# Side-chain changes in a minibinder against ENY2

The target is the transcription and mRNA export factor ENY2.

Target sequence: MLHFIYETHCLCFFFFFFLRLKELLRAKLIECGWRDQVKALCKEVIKEKGLENVTVEDLVAGVTPKGRALVPDSVKKELLQRIKAFLSQHST

Starting binder sequence: MSKKELKKKLVKAEAKKFDAVINEAGKEGIESLFEFYHTADVVEFLLKELLESSDSEEFKEMINLHIEVVKEVKKKIENKIKEVSQ

This is the structural model for those sequences.
């Protein structure tokens, strides 16, 4: 029982925490032109696969690796520290 | 109900809270949905890095439950992208 409570109790706050991270990341992504780069990547996938053949899975797969690369290391470090604090703060 | 089954229900319940904001992102446009998906993907990646560096089995399970929520959220966003692109 105590292990279950420890493992699960912060989960109910994750939605609100996630939204705060989303706002922070959005601000940084606007600064680096992420939306325009994602549009360009989507167009490349569509051109490569053909409009009639492309799937949502194809678009996601084509964008996801480069999307991670566009996030600056300093932003990744800040997000990681916030995640770590969230899980640790509620774990006690 | 087993502890494993209850954890699955808690994961799905937390993921369900995202339904409204995913719908709103869909109304804003497909770019907002990709932005949302990207955020979820970065969070999942960072949770997995934290999982790798953790020594505590209880902390690992906590991290895993949050990864499971993010995976469910990513599926919901993918489904929404399919809806708005069709």
């Amino acid at each position: 029982m105590l292990h279950f409570i420890y493992e699960t109790h912060c989960l109910c706050f994750f939605f609100f925490f996630f939204l705060r991270l989303k706002e922070l990341l959005r601000a940084k992504l606007i600064e680096c032109g992420w939306r325009d780069q994602v549009k360009a990547l989507c167009k490349e996938v569509i051109k490569e696969k053909g409009l009639e053949n492309v799937t949502v899975e194809d678009l996601v797969a084509g964008v996801t690796p480069k999307g991670r690369a566009l996030v600056p290391d300093s932003v990744k470090k800040e997000l990681l520290q916030r995640i770590k604090a969230f899980l640790s703060q509620h774990s006690t | 109900m087993s502890k494993k089954e209850l954890k699955k229900k808690l994961v799905k319940a937390e993921a369900k809270k995202f339904d409204a904001v995913i719908n709103e992102a869909g109304k804003e446009g497909i770019e907002s949905l990709f932005e949302f998906y990207h955020t979820a993907d970065v969070v999942e990646f960072l949770l997995k890095e934290l999982l790798e560096s953790s020594d505590s089995e209880e902390f690992k399970e906590m991290i895993n439950l949050h990864i499971e929520v993010v995976k469910e959220v990513k599926k919901k966003i993918e489904n929404k992208i399919k809806e708005v692109s069709q």

All structures and outcomes here are computed predictions, and none has been tested by experiment.

Candidate 1. K17L in binder helix 1 and L46M in helix 2 are together predicted to be harmful. Leucine at 17 still lies against target F15 but cannot replace the lysine's hydrogen bond to the backbone of target C12. Methionine at 46 keeps target L80 and I83 but loses L79. Either loss could matter, and the starting design remains the running best.

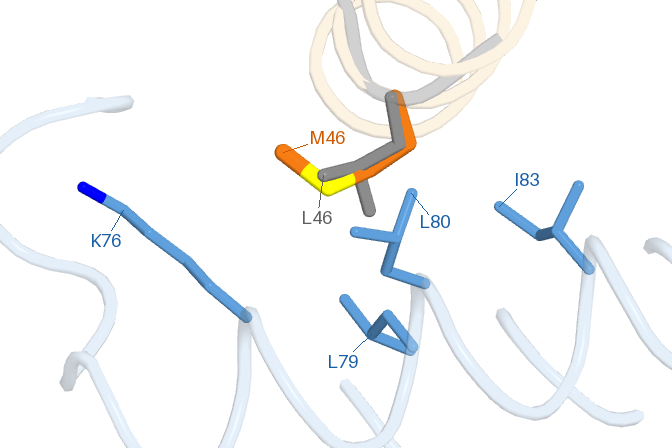
Binder change L46M beside target K76, L79, L80 and I83, with the old side chain gray, the new one orange and target residues blue. In every panel, a dashed line is a polar contact in that particular model; the text counts only contacts that most of the models share.

Candidate 2. E24I in helix 1 with Y37L in helix 2 is predicted to be harmless, though no improvement, and is not kept. Neither side chain at 24 has a stable contact with the target. Leucine at 37 meets target V60 as tyrosine did, suggesting that this contact needs no aromatic ring.

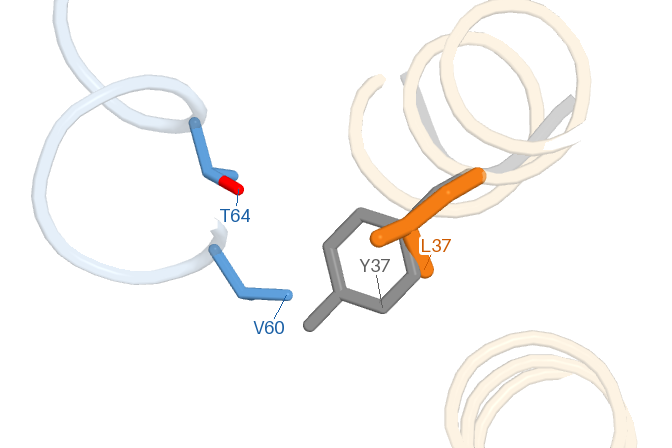
Binder change Y37L with target V60 and T64.

Candidate 3. The calculation disfavors K17V combined with V42F in helix 2. The hydrogen bond from 17 to target C12 disappears again. Phenylalanine at 42 leaves target L25 and reaches R68, V71, K76 and L79. This wider reach does not rescue the pair, whose separate effects are unknown, and both are dropped.

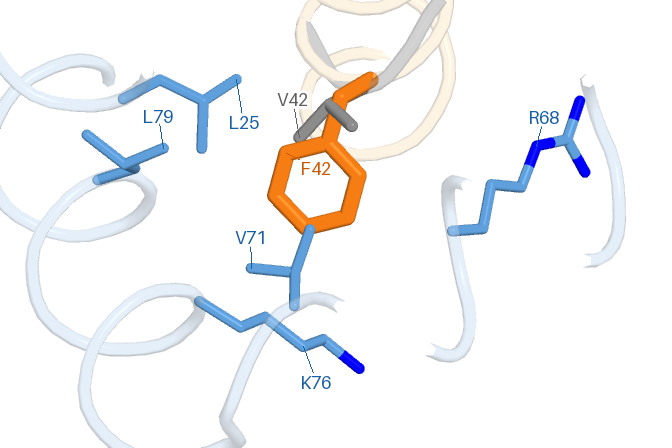
Binder change V42F with target L25, R68, V71, K76 and L79.

Candidate 4. E58Q, in helix 3, is expected neither to help nor to hurt. Like glutamate, glutamine hydrogen-bonds to target H3 and rests against H3 and Y6, so the charge appears dispensable. The running best keeps E58.

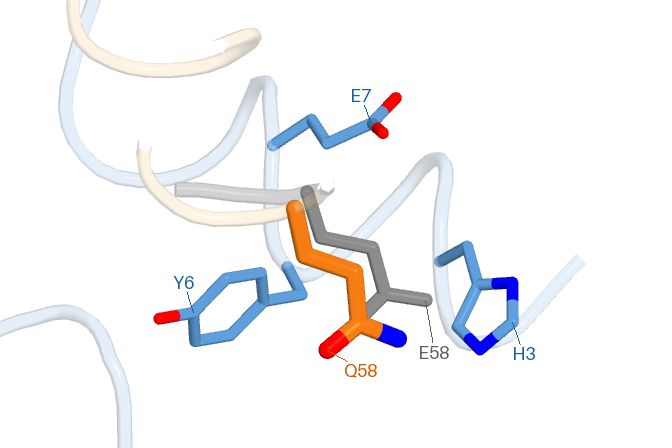
Binder change E58Q with target H3, Y6 and E7.

Candidate 5. D41N and L46V in helix 2, with L65F in helix 3, are predicted to be very harmful. Neutral asparagine gives up the aspartate's salt bridge to target R68 and only grazes T64. The shorter valine retains target L79 but not L80 or I83, and phenylalanine at 65 loses target T8. The binder also shifts, with the start of helix 1 leaving target F4. No single change can be blamed, and all are discarded.

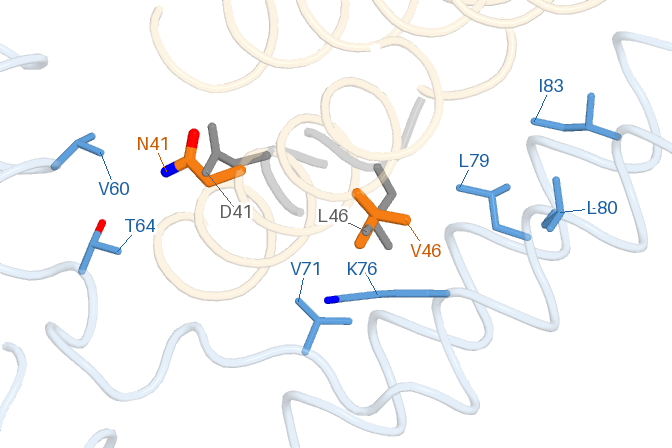
Binder changes L46V and D41N with target V60, T64, V71, K76, L79, L80 and I83.

Candidate 6. K17F with L46Y is strongly disfavored by the calculation. Phenylalanine touches target F15 but cannot donate a hydrogen bond to C12. Tyrosine contacts target K76 and L80 while losing L79 and I83, which may mean that its ring fits this nonpolar patch poorly. Binder K3 and K7 also lose target F4. Neither change is kept.

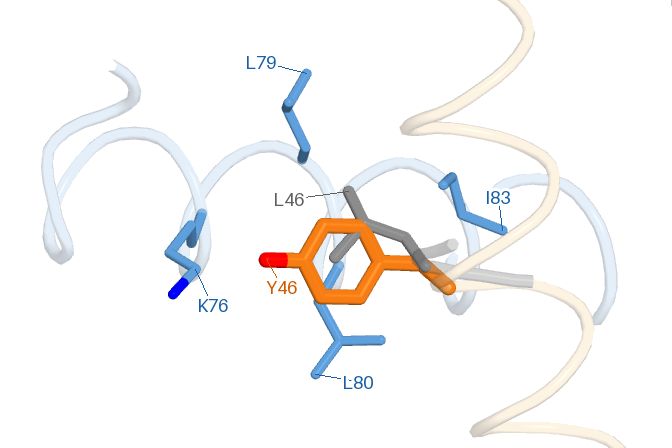
Binder change L46Y with target K76, L79, L80 and I83.

Candidate 7. For F45Y, in helix 2, the prediction is neutral. Phenylalanine only brushes target R68, whereas tyrosine lies more fully against it. The closer contact brings no evident advantage, and F45 stays.

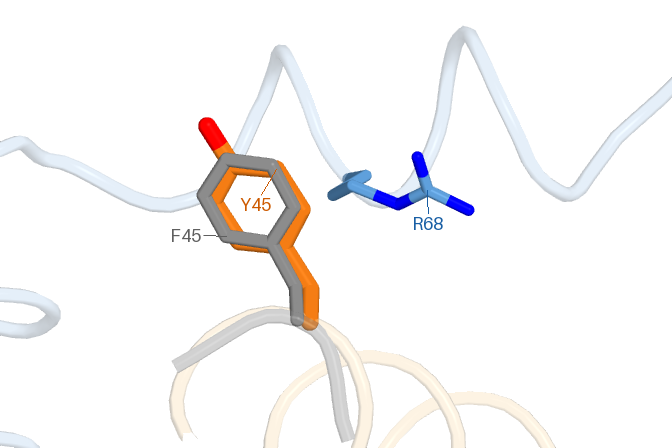
Binder change F45Y with target R68.

Candidate 8. M62F, in helix 3, is expected to hurt. Methionine bridges target Y6, E7, C10 and L87. Phenylalanine keeps C10 and L87 but trades Y6 and E7 for H90 and S91, and binder K7 loses its salt bridge to target E7. A flexible chain probably suits this junction of target segments better than a rigid ring, and M62 is retained.

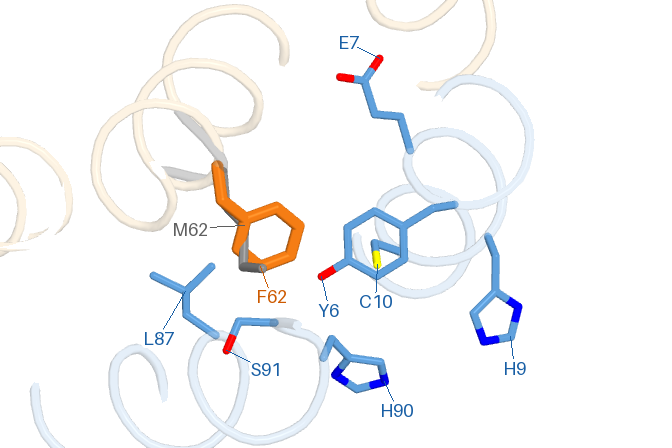
Binder change M62F with target Y6, E7, H9, C10, L87, H90 and S91.

Candidate 9. The calculation neither favors nor disfavors K82H, near the end of helix 3. Histidine preserves the contact with target V56 and replaces the salt bridge to E57 with a hydrogen bond. A polar partner may be enough here, although some helix 2 contacts lapse. The starting design is still the running best.

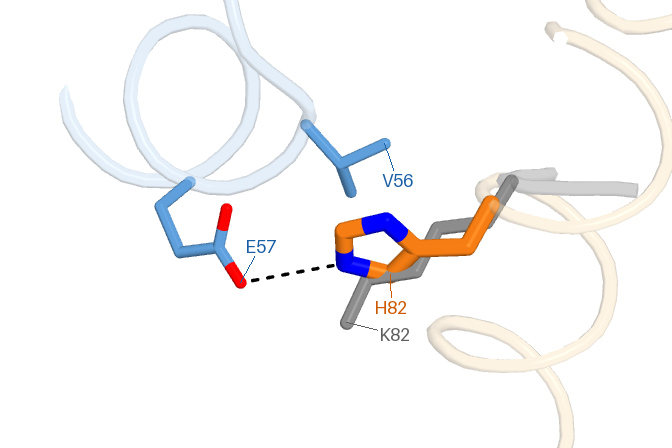
Binder change K82H with target V56 and E57.

Candidate 10. H38F, in helix 2, is predicted to be helpful. Histidine contacts target L29, W34 and G67 and hydrogen-bonds to the G67 backbone. Phenylalanine gives up that bond and settles against target W34, V38, V63 and T64. These surroundings are largely nonpolar, so a hydrophobic ring plausibly gains more than the bond was worth, even though binder E35 loses its salt bridge to target R26. This candidate becomes the running best.

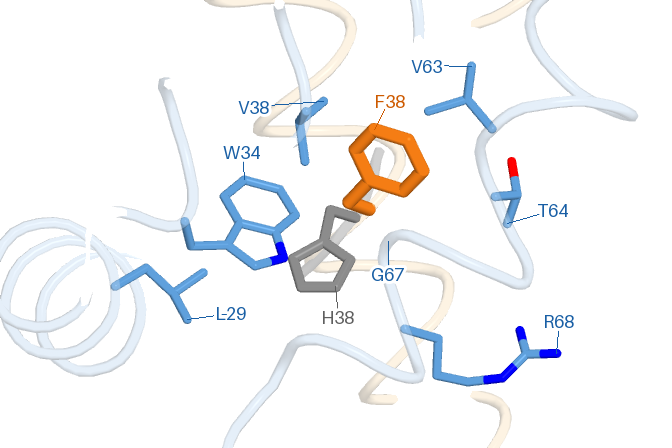
Binder change H38F with target L29, W34, V38, V63, T64, G67 and R68.

Candidate 11. F18M in helix 1 and L50K in helix 2 are jointly expected to hurt. Methionine still meets target F15 and F18, but without a ring to set against theirs. Leucine at 50 lies along target K84, whereas lysine scarcely reaches it and would bring a like charge. Either could explain the result, and neither is carried forward.

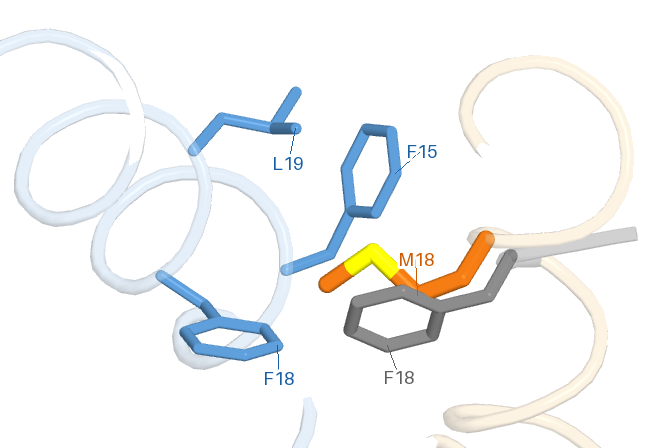
Binder change F18M with target F15, F18 and L19.

Candidate 12. L46N with V70I in helix 3 is disfavored by the calculation. Asparagine loses target L79 and places a polar amide against L80 and I83. Isoleucine at 70 keeps target F14 and adds F18. The polar group in a hydrophobic patch is the likelier cause, though it is not tested alone. The running best stands.

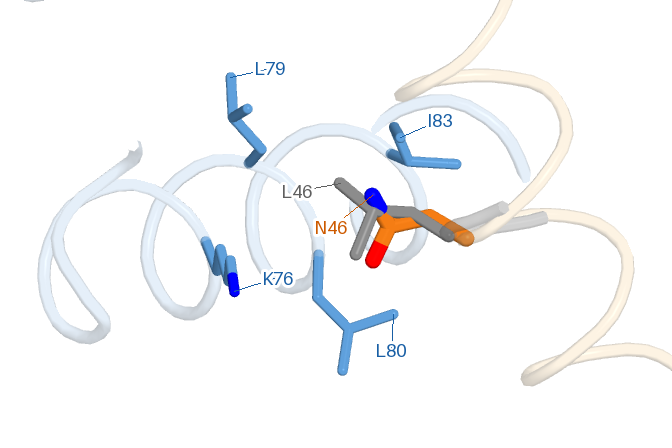
Binder change L46N with target K76, L79, L80 and I83.

Candidate 13. The calculation favors V11W in helix 1 together with I81M in helix 3. Tryptophan, like valine, makes only glancing contact with target L11, and methionine meets target V56 as isoleucine did. A few contacts elsewhere are lost, so the contacts do not explain the gain. Both changes enter the running best.

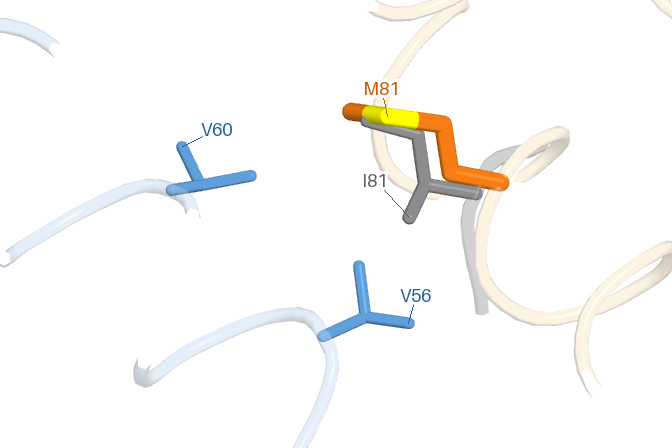
Binder change I81M with target V56 and V60.

Candidate 14. The reversion W11V is predicted to be harmless, with no gain either. Both side chains barely reach target L11. Since the earlier improvement survives without tryptophan, I81M is its probable source. The running best is unchanged and keeps W11.

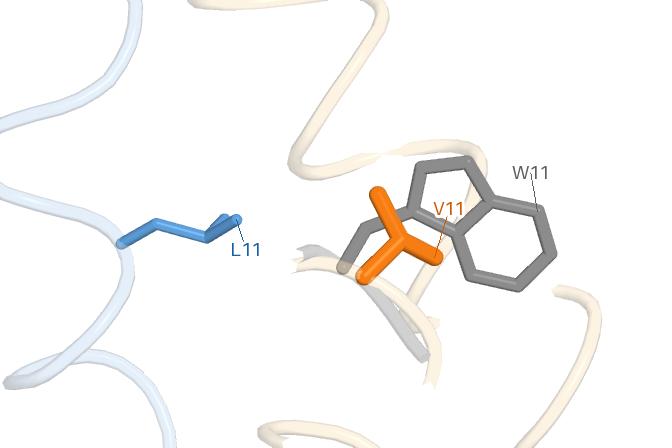
Binder change W11V with target L11.

Candidate 15. V42W is predicted to be harmful. Tryptophan exchanges the valine's contact with target L25 for R68, V71, K76 and L79, just as phenylalanine did in candidate 3. With the change now made alone, the result suggests that a bulky ring fits poorly here despite touching more of the target. It is not adopted.

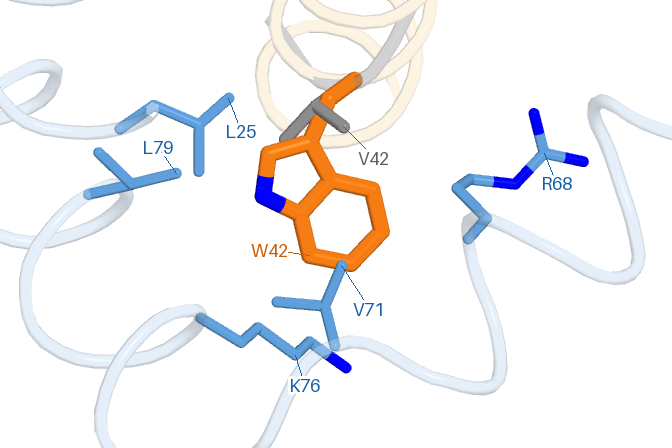
Binder change V42W with target L25, R68, V71, K76 and L79.

Candidate 16. F34Y and V42M in helix 2, with E78L in helix 3, are expected to help. In the running best, phenylalanine at 34 contacts target V63; tyrosine extends this to W34, V38 and V60 and hydrogen-bonds to T64. Methionine at 42 moves from target L25 to R68, V71 and K76, perhaps fitting more easily than the rigid rings. Leucine at 78 makes little contact but removes a negative charge close to target E57. The credit cannot be divided, and all three join the running best.

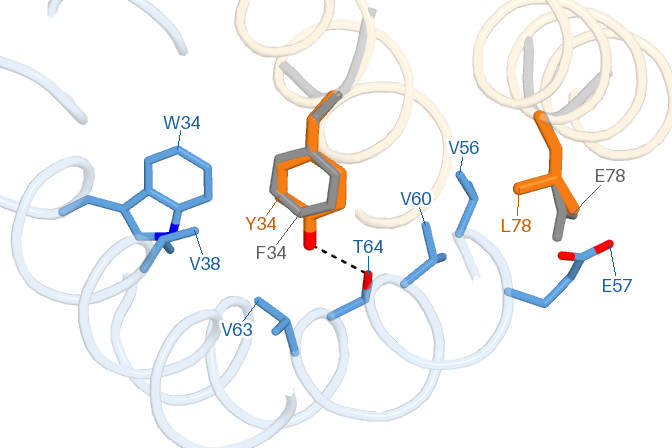
Binder changes F34Y and E78L with target W34, V38, V56, E57, V60, V63 and T64.

Candidate 17. Together, M42K, L46N and V69Y in helix 3 are expected to hurt substantially. Lysine at 42 trades target R68 for L79 and puts a positive charge beside target K76. Asparagine at 46 hydrogen-bonds to the K76 backbone but again loses L79 and sits against nonpolar L80 and I83. Tyrosine at 69 adds target L11 to F14, while binder K17 and E58 lose their hydrogen bonds. Charge repulsion and a misplaced polar group are plausible causes, and none of the changes is kept.

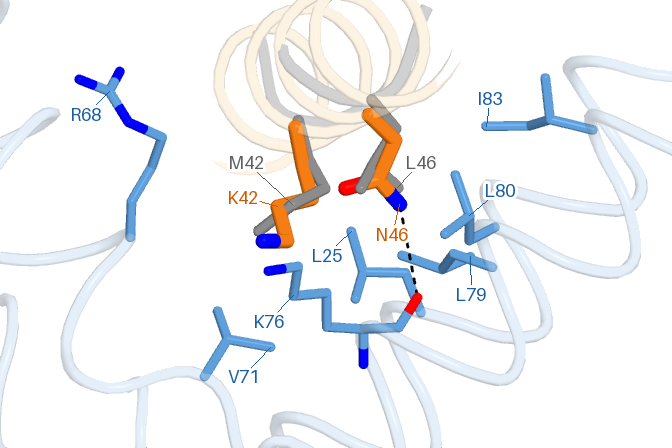
Binder changes M42K and L46N with target L25, R68, V71, K76, L79, L80 and I83.

The best design overall is candidate 16, which carries V11W, F34Y, H38F, V42M, E78L and I81M. The calculation strongly favors it over the start and models its interface with confidence.

Final binder sequence: MSKKELKKKLWKAEAKKFDAVINEAGKEGIESLYEFYFTADMVEFLLKELLESSDSEEFKEMINLHIEVVKEVKKKILNKMKEVSQ

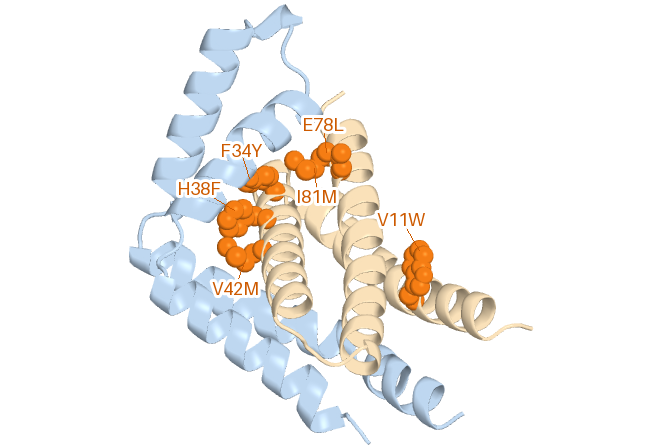
The final complex, with the target pale blue, the binder pale orange and side chains that differ from the start as orange spheres.

Against this target, the predictions favor a broad hydrophobic interface with selected polar contacts. Binder helix 2 forms its center, with phenylalanine at 38 beside target W34 and leucine at 46 against target L79, L80 and I83. Every candidate replacing L46 fares worse, though always with other changes present. Methionine is favored at 62, between target Y6 and L87, and probably at 81, against target V56 and V60. Tyrosine at 34, methionine at 42 and leucine at 78 are favored as a group.

The favored designs also keep binder F18 against target F15 and F18, L50 along target K84, the hydrogen bond from K17 to target C12 and the salt bridge from D41 to target R68, although none is tested alone. Binder positions 11, 24, 37, 45, 58 and 82 tolerate the alternatives tried.

The predictions argue against bulky rings at 42 and 62 and, less directly, against polar residues at 46, nonpolar residues at 17 and lysine at 42 or 50. Touching more of the target is not enough: the side chain's shape and polarity appear to need to match the patch it meets.